# Varying a nanobody against a bacterial RibD domain protein

The target, a RibD domain protein from bacteria: MNEAKRPYVVCHMVPSVDGRIVTTNWKLPPSALAEYERTAQTFDADAWMIGRISMEPYAGKARVPSRKVPHPIPRTDFIARRDAESYAIALDPSGKLTWKSSSIDEEHVITVLTEAVSDDYLAFLRSKGVSYLFGGKTDLNLKKVLEKLRKEFGIKKLLLEGGGKINGSFLDADLIDELSVLVAPIADGAMGTPALFDAREGKGPARHLKLVSFEKRRSDLVWLRYKLKR

The starting nanobody, numbered sequentially along its chain: EVQLVESGGRLVRTGGSLRLSCAASGRDVRIIMAGWFRQAPGKEREVVAAIEIRFGSAWHADFVKGRFTISRDNAKNTVYLQMNSLKPEDTAVYYCAADDVDREGDSEYNYWGQGTQVTVSS

Modelled complex:
């Protein structure tokens, strides 16, 4: 009766005091990033999700072999594995990631595509044992993606870890249940860099939050937890 | 419980190189941060380098920058310290230390190895 149709989504991020998320010039100590990871693990999530650009360092460098596919590959989801303890999910609508392996640190990889990707790319993913889901013909329907993730992989709780445009798209679609923010002790100040939420059109009303808890953490981090008001 | 075992310490000549290893073992071990410390005779223990395990973000003390590099191999639960251009003042016992995901405590490092001796001769 009350079976949820999609995962519970926690947006988990480490922004600066001024809400920036590009950490290149911050020189954060390893202890701050360790605290981010420690805090992420308190949610006991079944999967983490990030966008294509943020996923590139994890995917590794591989060459997509030129495969002659004798027939078109049907645009149906490919589930290579259903029994992983946790999953790493890439939002890669154009199929740009090259994968060395079907896993990141024993987390099974799921990539989310549009139907516009090439047959050669799908054959490459199958050869690597990487699962893939279609979220739409040319654009992603994020609610449909989440429902597929729950149905096909049993993912009940998901950490959404950015970037700002992905977070913004989830916010606009009303698909974020909880916000978990470790505010870094950084005043960034860079104009024009991505923020925690970069909604595509920016026309919707601001979303209101209810504070769940706050806590000082190691390395001068402040952990804020909010639920979205509905 | 986590056990840390250092290896690789030995006698080397000035200008030489050495790689230290720190292997973590134990049931349900999930190290989130590791560091190398050193203590010379009669001196206080000092941090040499630290690394966060998931992202690989590393920090090195100024006195070893450009000469030492911390790294990790997550598949082997092992952290390394590559030591180049060694000097006599690098002579010390080197300790590996780690923090795991399941411990929230008063200190940044809850587990310590027994140390490995590095001696740099003139």
């Amino acid at each position: 009766m009350n079976e949820a149709k999609r995962p519970y989504v926690v947006c988990h991020m480490v922004p600066s005091v001024d809400g920036r998320i590009v950490t290149t010039n911050w020189k954060l100590p390893p202890s701050a990033l360790a605290e981010y990871e420690r805090t992420a693990q308190t949610f006991d999530a079944d999967a983490w999700m990030i966008g294509r650009i943020s996923m590139e360092p994890y995917a590794g460098k591989a060459r997509v072999p030129s495969r002659k596919v004798p027939h078109p590959i049907p645009r149906t989801d490919f589930i290579a594995r259903r029994d992983a303890e946790s999953y790493a999910i890439a939002l890669d609508p154009s199929g740009k990631l090259t994968w060395k392996s079907s896993s990141i640190d024993e987390e099974h990889v799921i990539t989310v595509l549009t139907e516009a990707v090439s047959d050669d790319y799908l054959a490459f993913l199958r050869s690597k044992g990487v699962s893939y889901l279609f979220g739409g013909k040319t654009d992603l329907n994020l609610k449909k993606v989440l429902e597929k993730l729950r149905k096909e992989f049993g993912i009940k709780k998901l950490l959404l870890e950015g970037g700002g445009k992905i977070n913004g798209s989830f916010l606009d679609a009303d698909l974020i249940d909880e916000l978990s923010v470790l505010v870094a002790p950084i005043a960034d100040g860079a104009m024009g860099t991505p923020a925690l939420f970069d909604a595509r059109e920016g026309k919707g009303p601001a979303r209101h939050l209810k504070l769940v808890s706050f806590e000082k953490r190691r390395s001068d981090l402040v952990w804020l937890r909010y639920k979205l008001k509905r | 419980e986590v056990q840390l075992v250092e290896s690789g310490g030995r006698l080397v000549r000035t200008g030489g190189s050495l790689r230290l290893s720190c292997a973590a073992s134990g049931r349900d071990v999930r190290i989130i941060m590791a560091g190398w410390f050193r203590q010379a005779p009669g001196k206080e223990r000092e941090v040499v380098a630290a690394i966060e395990i998931r992202f690989g973000s590393a920090w090195h003390a100024d006195f070893v920058k450009g000469r030492f590099t911390i790294s990790r191999d997550n598949a082997k639960n092992t952290v390394y310290l590559q030591m180049n251009s060694l000097k006599p003042e690098d002579t010390a016992v080197y300790y590996c230390a780690a923090d795991d995901v399941d411990r929230e405590g008063d200190s940044e490092y809850n587990y310590w190895g027994q140390g490995t001796q590095v001696t740099v001769s003139s």

Every structure and every effect on binding described here is predicted by computation rather than measured.

## 1. Threonine in place of Glu108

Threonine in place of Glu108, in the nanobody's CDR3 loop, is predicted to weaken binding. The glutamate only grazes the target's Ser31 and Arg218, yet the variant cannot be placed reliably on the target. A negative charge near Arg218 may be useful even without a salt bridge. The starting sequence remains the working design.

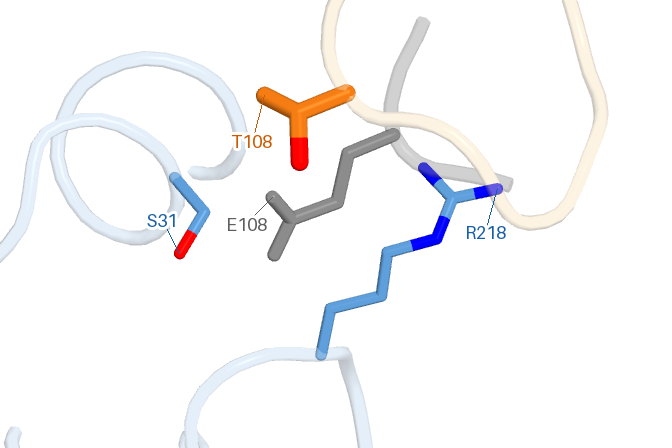
Threonine (orange) in place of Glu108 (gray), with the target's Ser31 and Arg218 in blue. Here and below, any dashes link polar atoms that lie close in one sampled model; the description keeps to bonds found in a majority of the models.

## 2. Tyrosine in place of Asp99

With tyrosine in place of Asp99, also in CDR3, the design ranks far lower. The aspartate forms salt bridges with the target's Arg38 and Arg218. Tyrosine is neutral and much bulkier, so it probably cannot stand in for that charge pairing, though the variant's structure is too uncertain to show this. Asp99 stays.

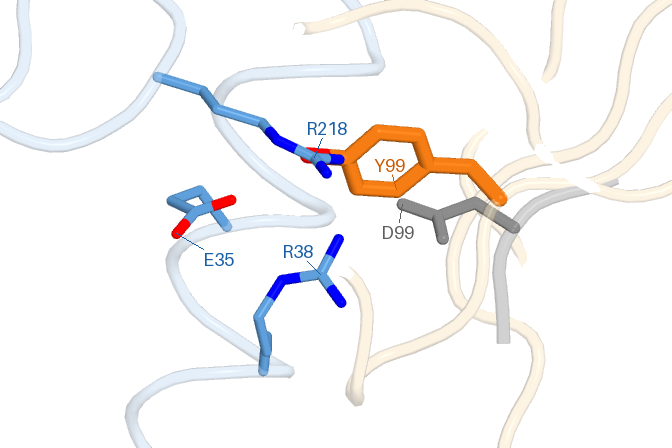
Tyrosine in place of Asp99, laid onto the earlier design's pose, with target residues Glu35, Arg38 and Arg218.

## 3. Tryptophan in place of Glu108

Tryptophan in place of the binder's Glu108 is expected to hurt badly. As with threonine, no dependable arrangement of the complex emerges. Both replacements remove a negative charge near the target's Arg218, and the large indole ring may also crowd its neighbors. The glutamate's light contacts alone do not explain so large a drop. The change is set aside.

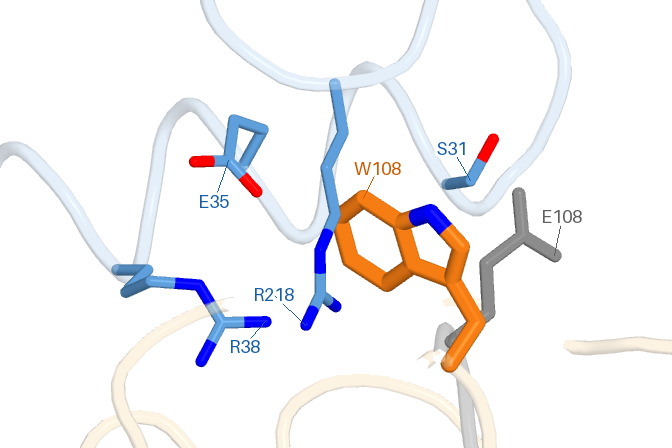
Tryptophan in place of Glu108, overlaid on the earlier pose, with target residues Ser31, Glu35, Arg38 and Arg218.

## 4. Leucine in place of Met33

The nanobody with leucine in place of Met33, in CDR1, is predicted to bind more tightly. Both side chains rest against the target's Pro30, Ser31 and Ala34, but leucine is branched and less flexible, which may suit this patch of small residues.

Elsewhere, the binder's Asn74 gains a hydrogen bond to target Asp105 and its Glu108 gains one to target Ser31, while its Phe55 loses contact with target Leu33. Part of the benefit may therefore be indirect. The leucine joins the working design.

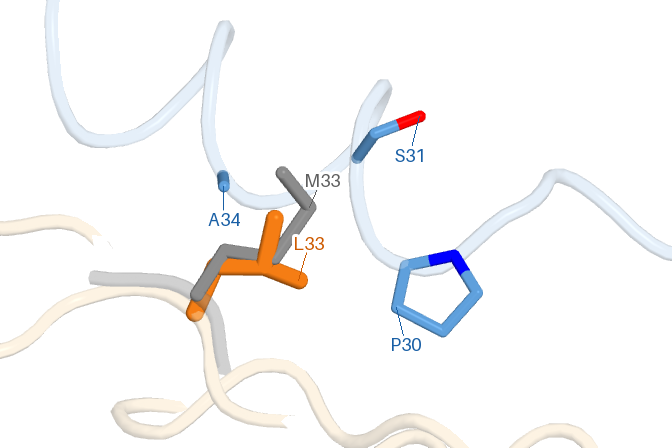
Leucine in place of Met33, with the target's Pro30, Ser31 and Ala34.

## 5. Aspartate in place of Glu52

In CDR2, aspartate in place of Glu52 ranks higher. Glutamate lies against the target's Pro30, Leu33 and Ala34, whereas aspartate, one methylene shorter, no longer reaches Ala34. The binder's Arg54 also loses a contact with target Trp48.

These losses do not explain an improvement. One possibility is that a smaller acid is easier to accommodate beside a nonpolar surface. Asp52 is carried forward.

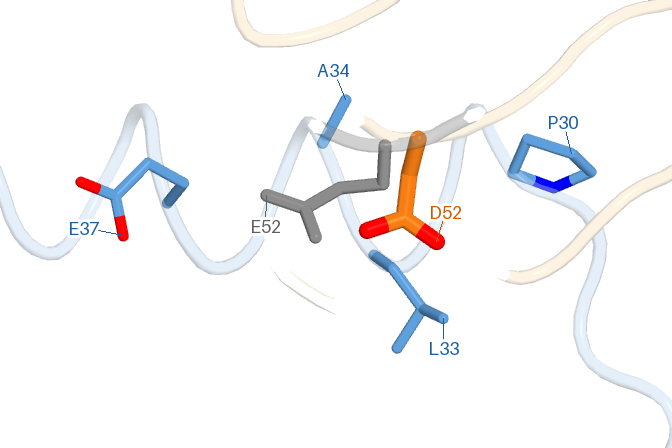
Aspartate in place of Glu52, with the target's Pro30, Leu33, Ala34 and Glu37.

## 6. Phenylalanine in place of Ile51

Phenylalanine in place of Ile51, next door in CDR2, is far inferior by the score. Isoleucine makes only glancing contact with target Pro30, and the variant's position on the target is unresolved. This residue usually points into a nanobody's own core, so an aromatic ring might distort the base of the loop. The working design keeps Ile51.

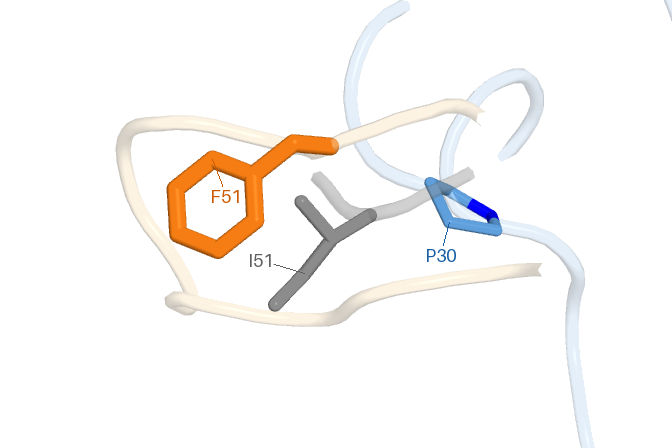
Phenylalanine in place of Ile51, with the target's Pro30.

## 7. Alanine in place of Asp100

Alanine in place of Asp100, in CDR3, leaves the ranking about the same. The aspartate has a backbone hydrogen bond with target Arg38, while alanine just brushes that residue. Neither the bond nor the charge appears essential here, which shows how differently adjacent acids in one loop can behave. With no clear gain from this step, Asp100 stays.

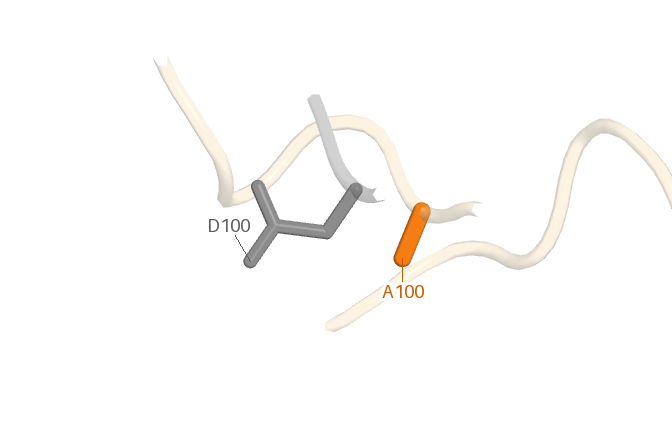
Alanine in place of Asp100, with no target residue near enough to be drawn.

## 8. Lysine in place of Arg54

Lysine in place of Arg54, in CDR2, is predicted to weaken binding sharply. Arginine forms salt bridges with the target's Glu37 and Glu161, and the lysine variant yields no trustworthy complex. Since the charge is unchanged, geometry is the likely cause: arginine's broad guanidinium group can span neighboring acids more readily than lysine's single amino group. Arg54 is retained.

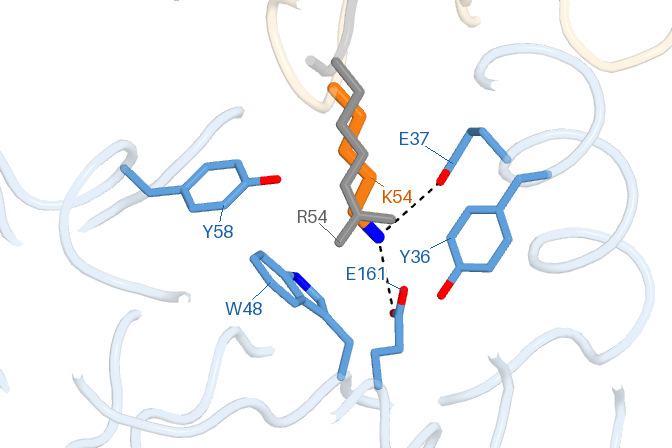
Lysine in place of Arg54, with target residues Tyr36, Glu37, Trp48, Tyr58 and Glu161.

## 9. Methionine in place of Phe55

The design ranks far lower with methionine in place of Phe55, also in CDR2. In the working design, the phenyl ring sits against the target's Leu33 and Tyr36. Where methionine would sit is uncertain. It is hydrophobic too, so the result suggests that this surface prefers a flat, rigid ring to a flexible chain. The change is dropped.

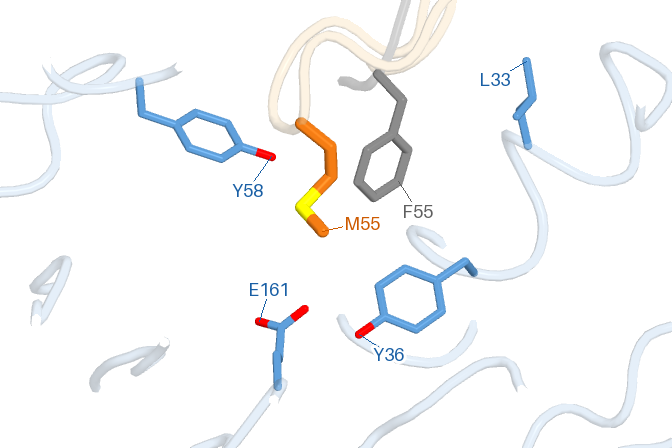
Methionine in place of Phe55, with target residues Leu33, Tyr36, Tyr58 and Glu161.

## 10. Lysine in place of Arg30

Lysine in place of Arg30, in CDR1, is predicted to strengthen binding. Arginine makes a hydrogen bond to the target's neutral Gln41, while lysine forms a salt bridge with Glu37, a turn away on the same helix. Gaining a charged partner plausibly accounts for the benefit.

The same exchange ranks far lower at binder position 54, so how conservative a change is depends on its surroundings. Lys30 enters the working design.

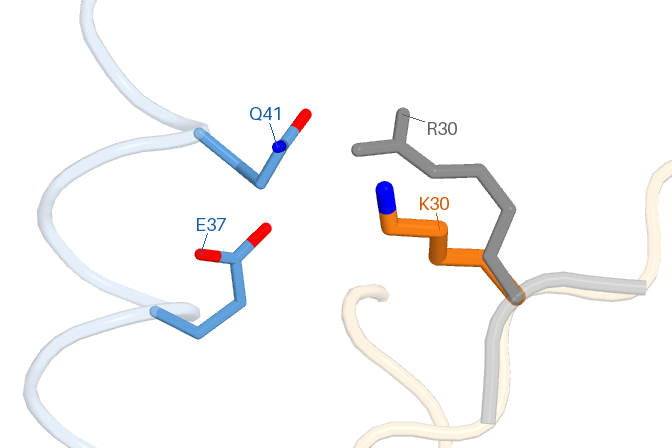
Lysine in place of Arg30, with the target's Glu37 and Gln41.

## 11. Leucine in place of Gly105

With leucine in place of Gly105, in CDR3, the nanobody is predicted to bind much more weakly. Glycine has a backbone hydrogen bond with target Arg218, and the variant settles into no reliable orientation. Glycine allows close approaches and backbone angles that other residues resist, so leucine may crowd the target or reshape the loop. Gly105 stays.

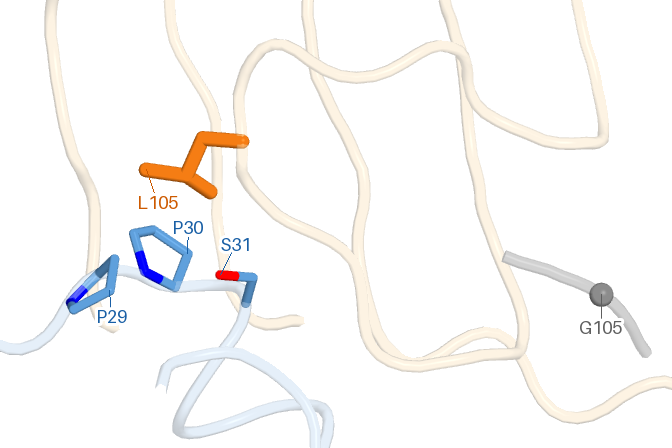
Leucine in place of Gly105, laid onto the earlier pose, with target residues Pro29, Pro30 and Ser31.

## 12. Asparagine in place of Arg103

Asparagine in place of Arg103, again in CDR3, is expected to help. In the working design, Arg103 leans against the target's Arg38, bringing like charges together. Asn103 instead has backbone hydrogen bonds with target Arg38 and Arg218, and the binder's Val101 gains one with Arg38. A small, neutral side chain probably eases repulsion and lets the loop settle against the arginines. The change is kept.

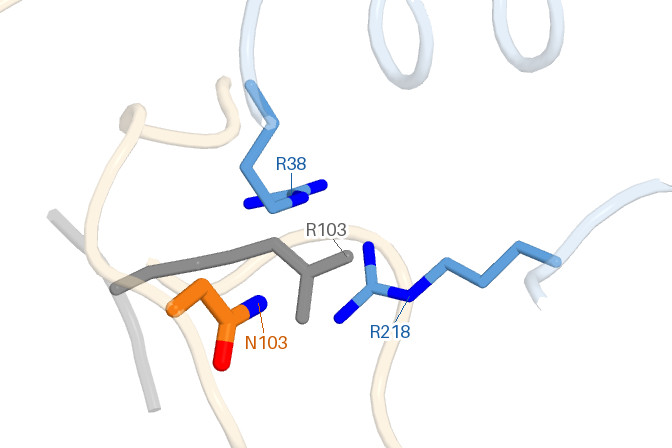
Asparagine in place of Arg103, with the target's Arg38 and Arg218.

## 13. Tyrosine in place of Asp99, revisited

Tried on the updated working design, tyrosine in place of Asp99 is again far inferior by the score. The salt bridges to target Arg38 and Arg218 vanish, and the nanobody shifts, with the tyrosine meeting target Pro30.

The binder's Ile32 trades target Arg38 for target Leu33, its Val101 picks up target Glu37, and its own Leu33 leaves target Ser31 and Ala34. This suggests that Asp99 helps hold the whole interface in register. It remains in place.

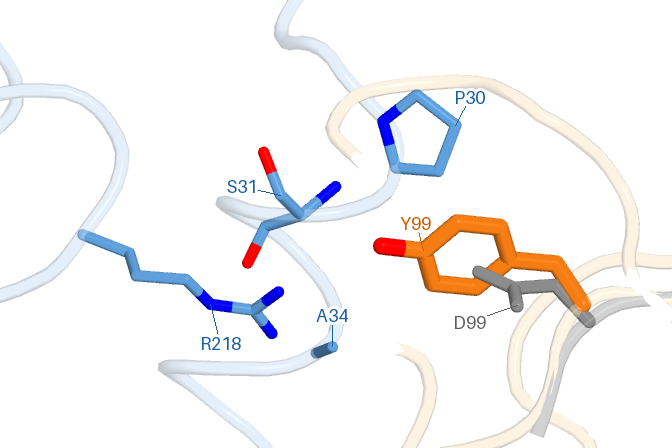
Tyrosine in place of Asp99, with the old binder laid onto the new pose beside target residues Pro30, Ser31, Ala34 and Arg218.

## 14. Glutamine in place of Leu33

Glutamine in place of the binder's Leu33, in CDR1, ranks much lower. Leucine covers the target's Pro30, Ser31 and Ala34, while the variant's contacts cannot be assigned with confidence. Unlike leucine or methionine, glutamine has a polar amide, which would probably find too few hydrogen-bonding partners on this largely nonpolar patch. Leucine stays.

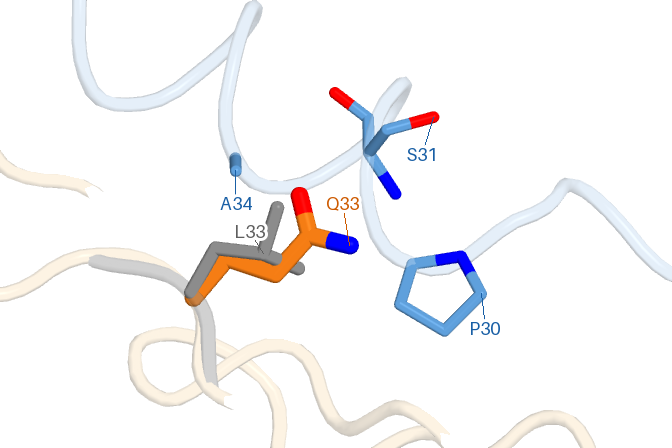
Glutamine in place of the binder's Leu33, overlaid on the earlier pose, with target residues Pro30, Ser31 and Ala34.

## 15. Tyrosine in place of Ile51

Tyrosine in place of Ile51, in CDR2, is predicted to weaken binding greatly. Isoleucine's marginal contact with target Pro30 does not explain this, and the variant has no well-defined placement. Phenylalanine fares similarly, which points to the bulk of the ring more than to tyrosine's hydroxyl. Ile51 is retained.

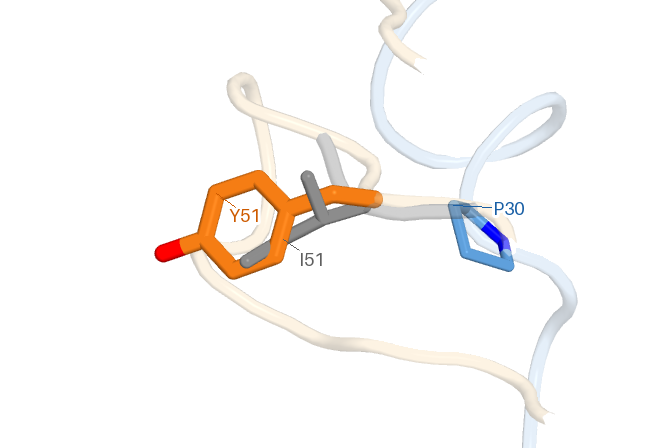
Tyrosine in place of Ile51, laid onto the earlier pose, with the target's Pro30.

## What this target wants from a binder

The best design of the series carries Lys30, Leu33, Asp52 and Asn103. It ranks far higher than the start, and its interface is predicted with confidence.

Its sequence: EVQLVESGGRLVRTGGSLRLSCAASGRDVKIILAGWFRQAPGKEREVVAAIDIRFGSAWHADFVKGRFTISRDNAKNTVYLQMNSLKPEDTAVYYCAADDVDNEGDSEYNYWGQGTQVTVSS

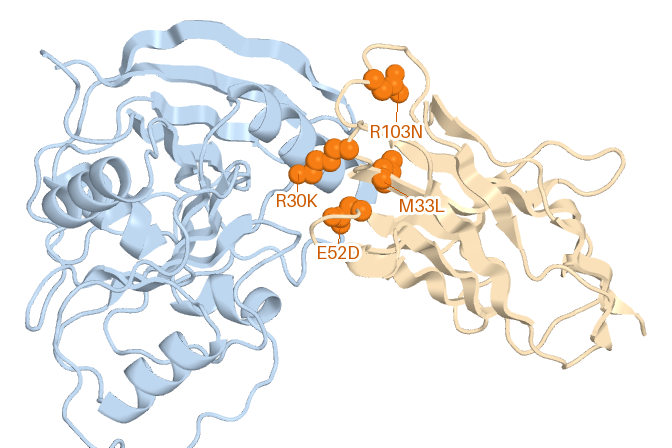
The final complex, with the target in pale blue, the binder in pale orange and the side chains that differ from the start as orange spheres.

At the target's Arg38 and Arg218, the predictions favor a CDR3 with aspartate at 99 for salt bridges, supported by backbone hydrogen bonds at positions 100, 101, 103 and 105. They prefer neutral asparagine to arginine at 103, and favor keeping glycine at 105 and glutamate at 108. Position 100 tolerates alanine.

For the target's acids, they favor positive side chains of particular shapes: arginine at binder position 54 to span Glu37 and Glu161, and lysine at 30 to pair with Glu37.

Along the target helix from Pro30 to Tyr36, they favor mostly nonpolar cover, with leucine at binder position 33, phenylalanine at 55 and the shorter acid at 52. The binder's Ile32, Ala50 and Trp59 also touch this stretch, though no step tests them.

The predictions argue against aromatic rings at binder positions 51, 99 and 108, a polar amide at 33, a bulky side chain at 105, and seemingly mild replacements for Arg54 or Phe55.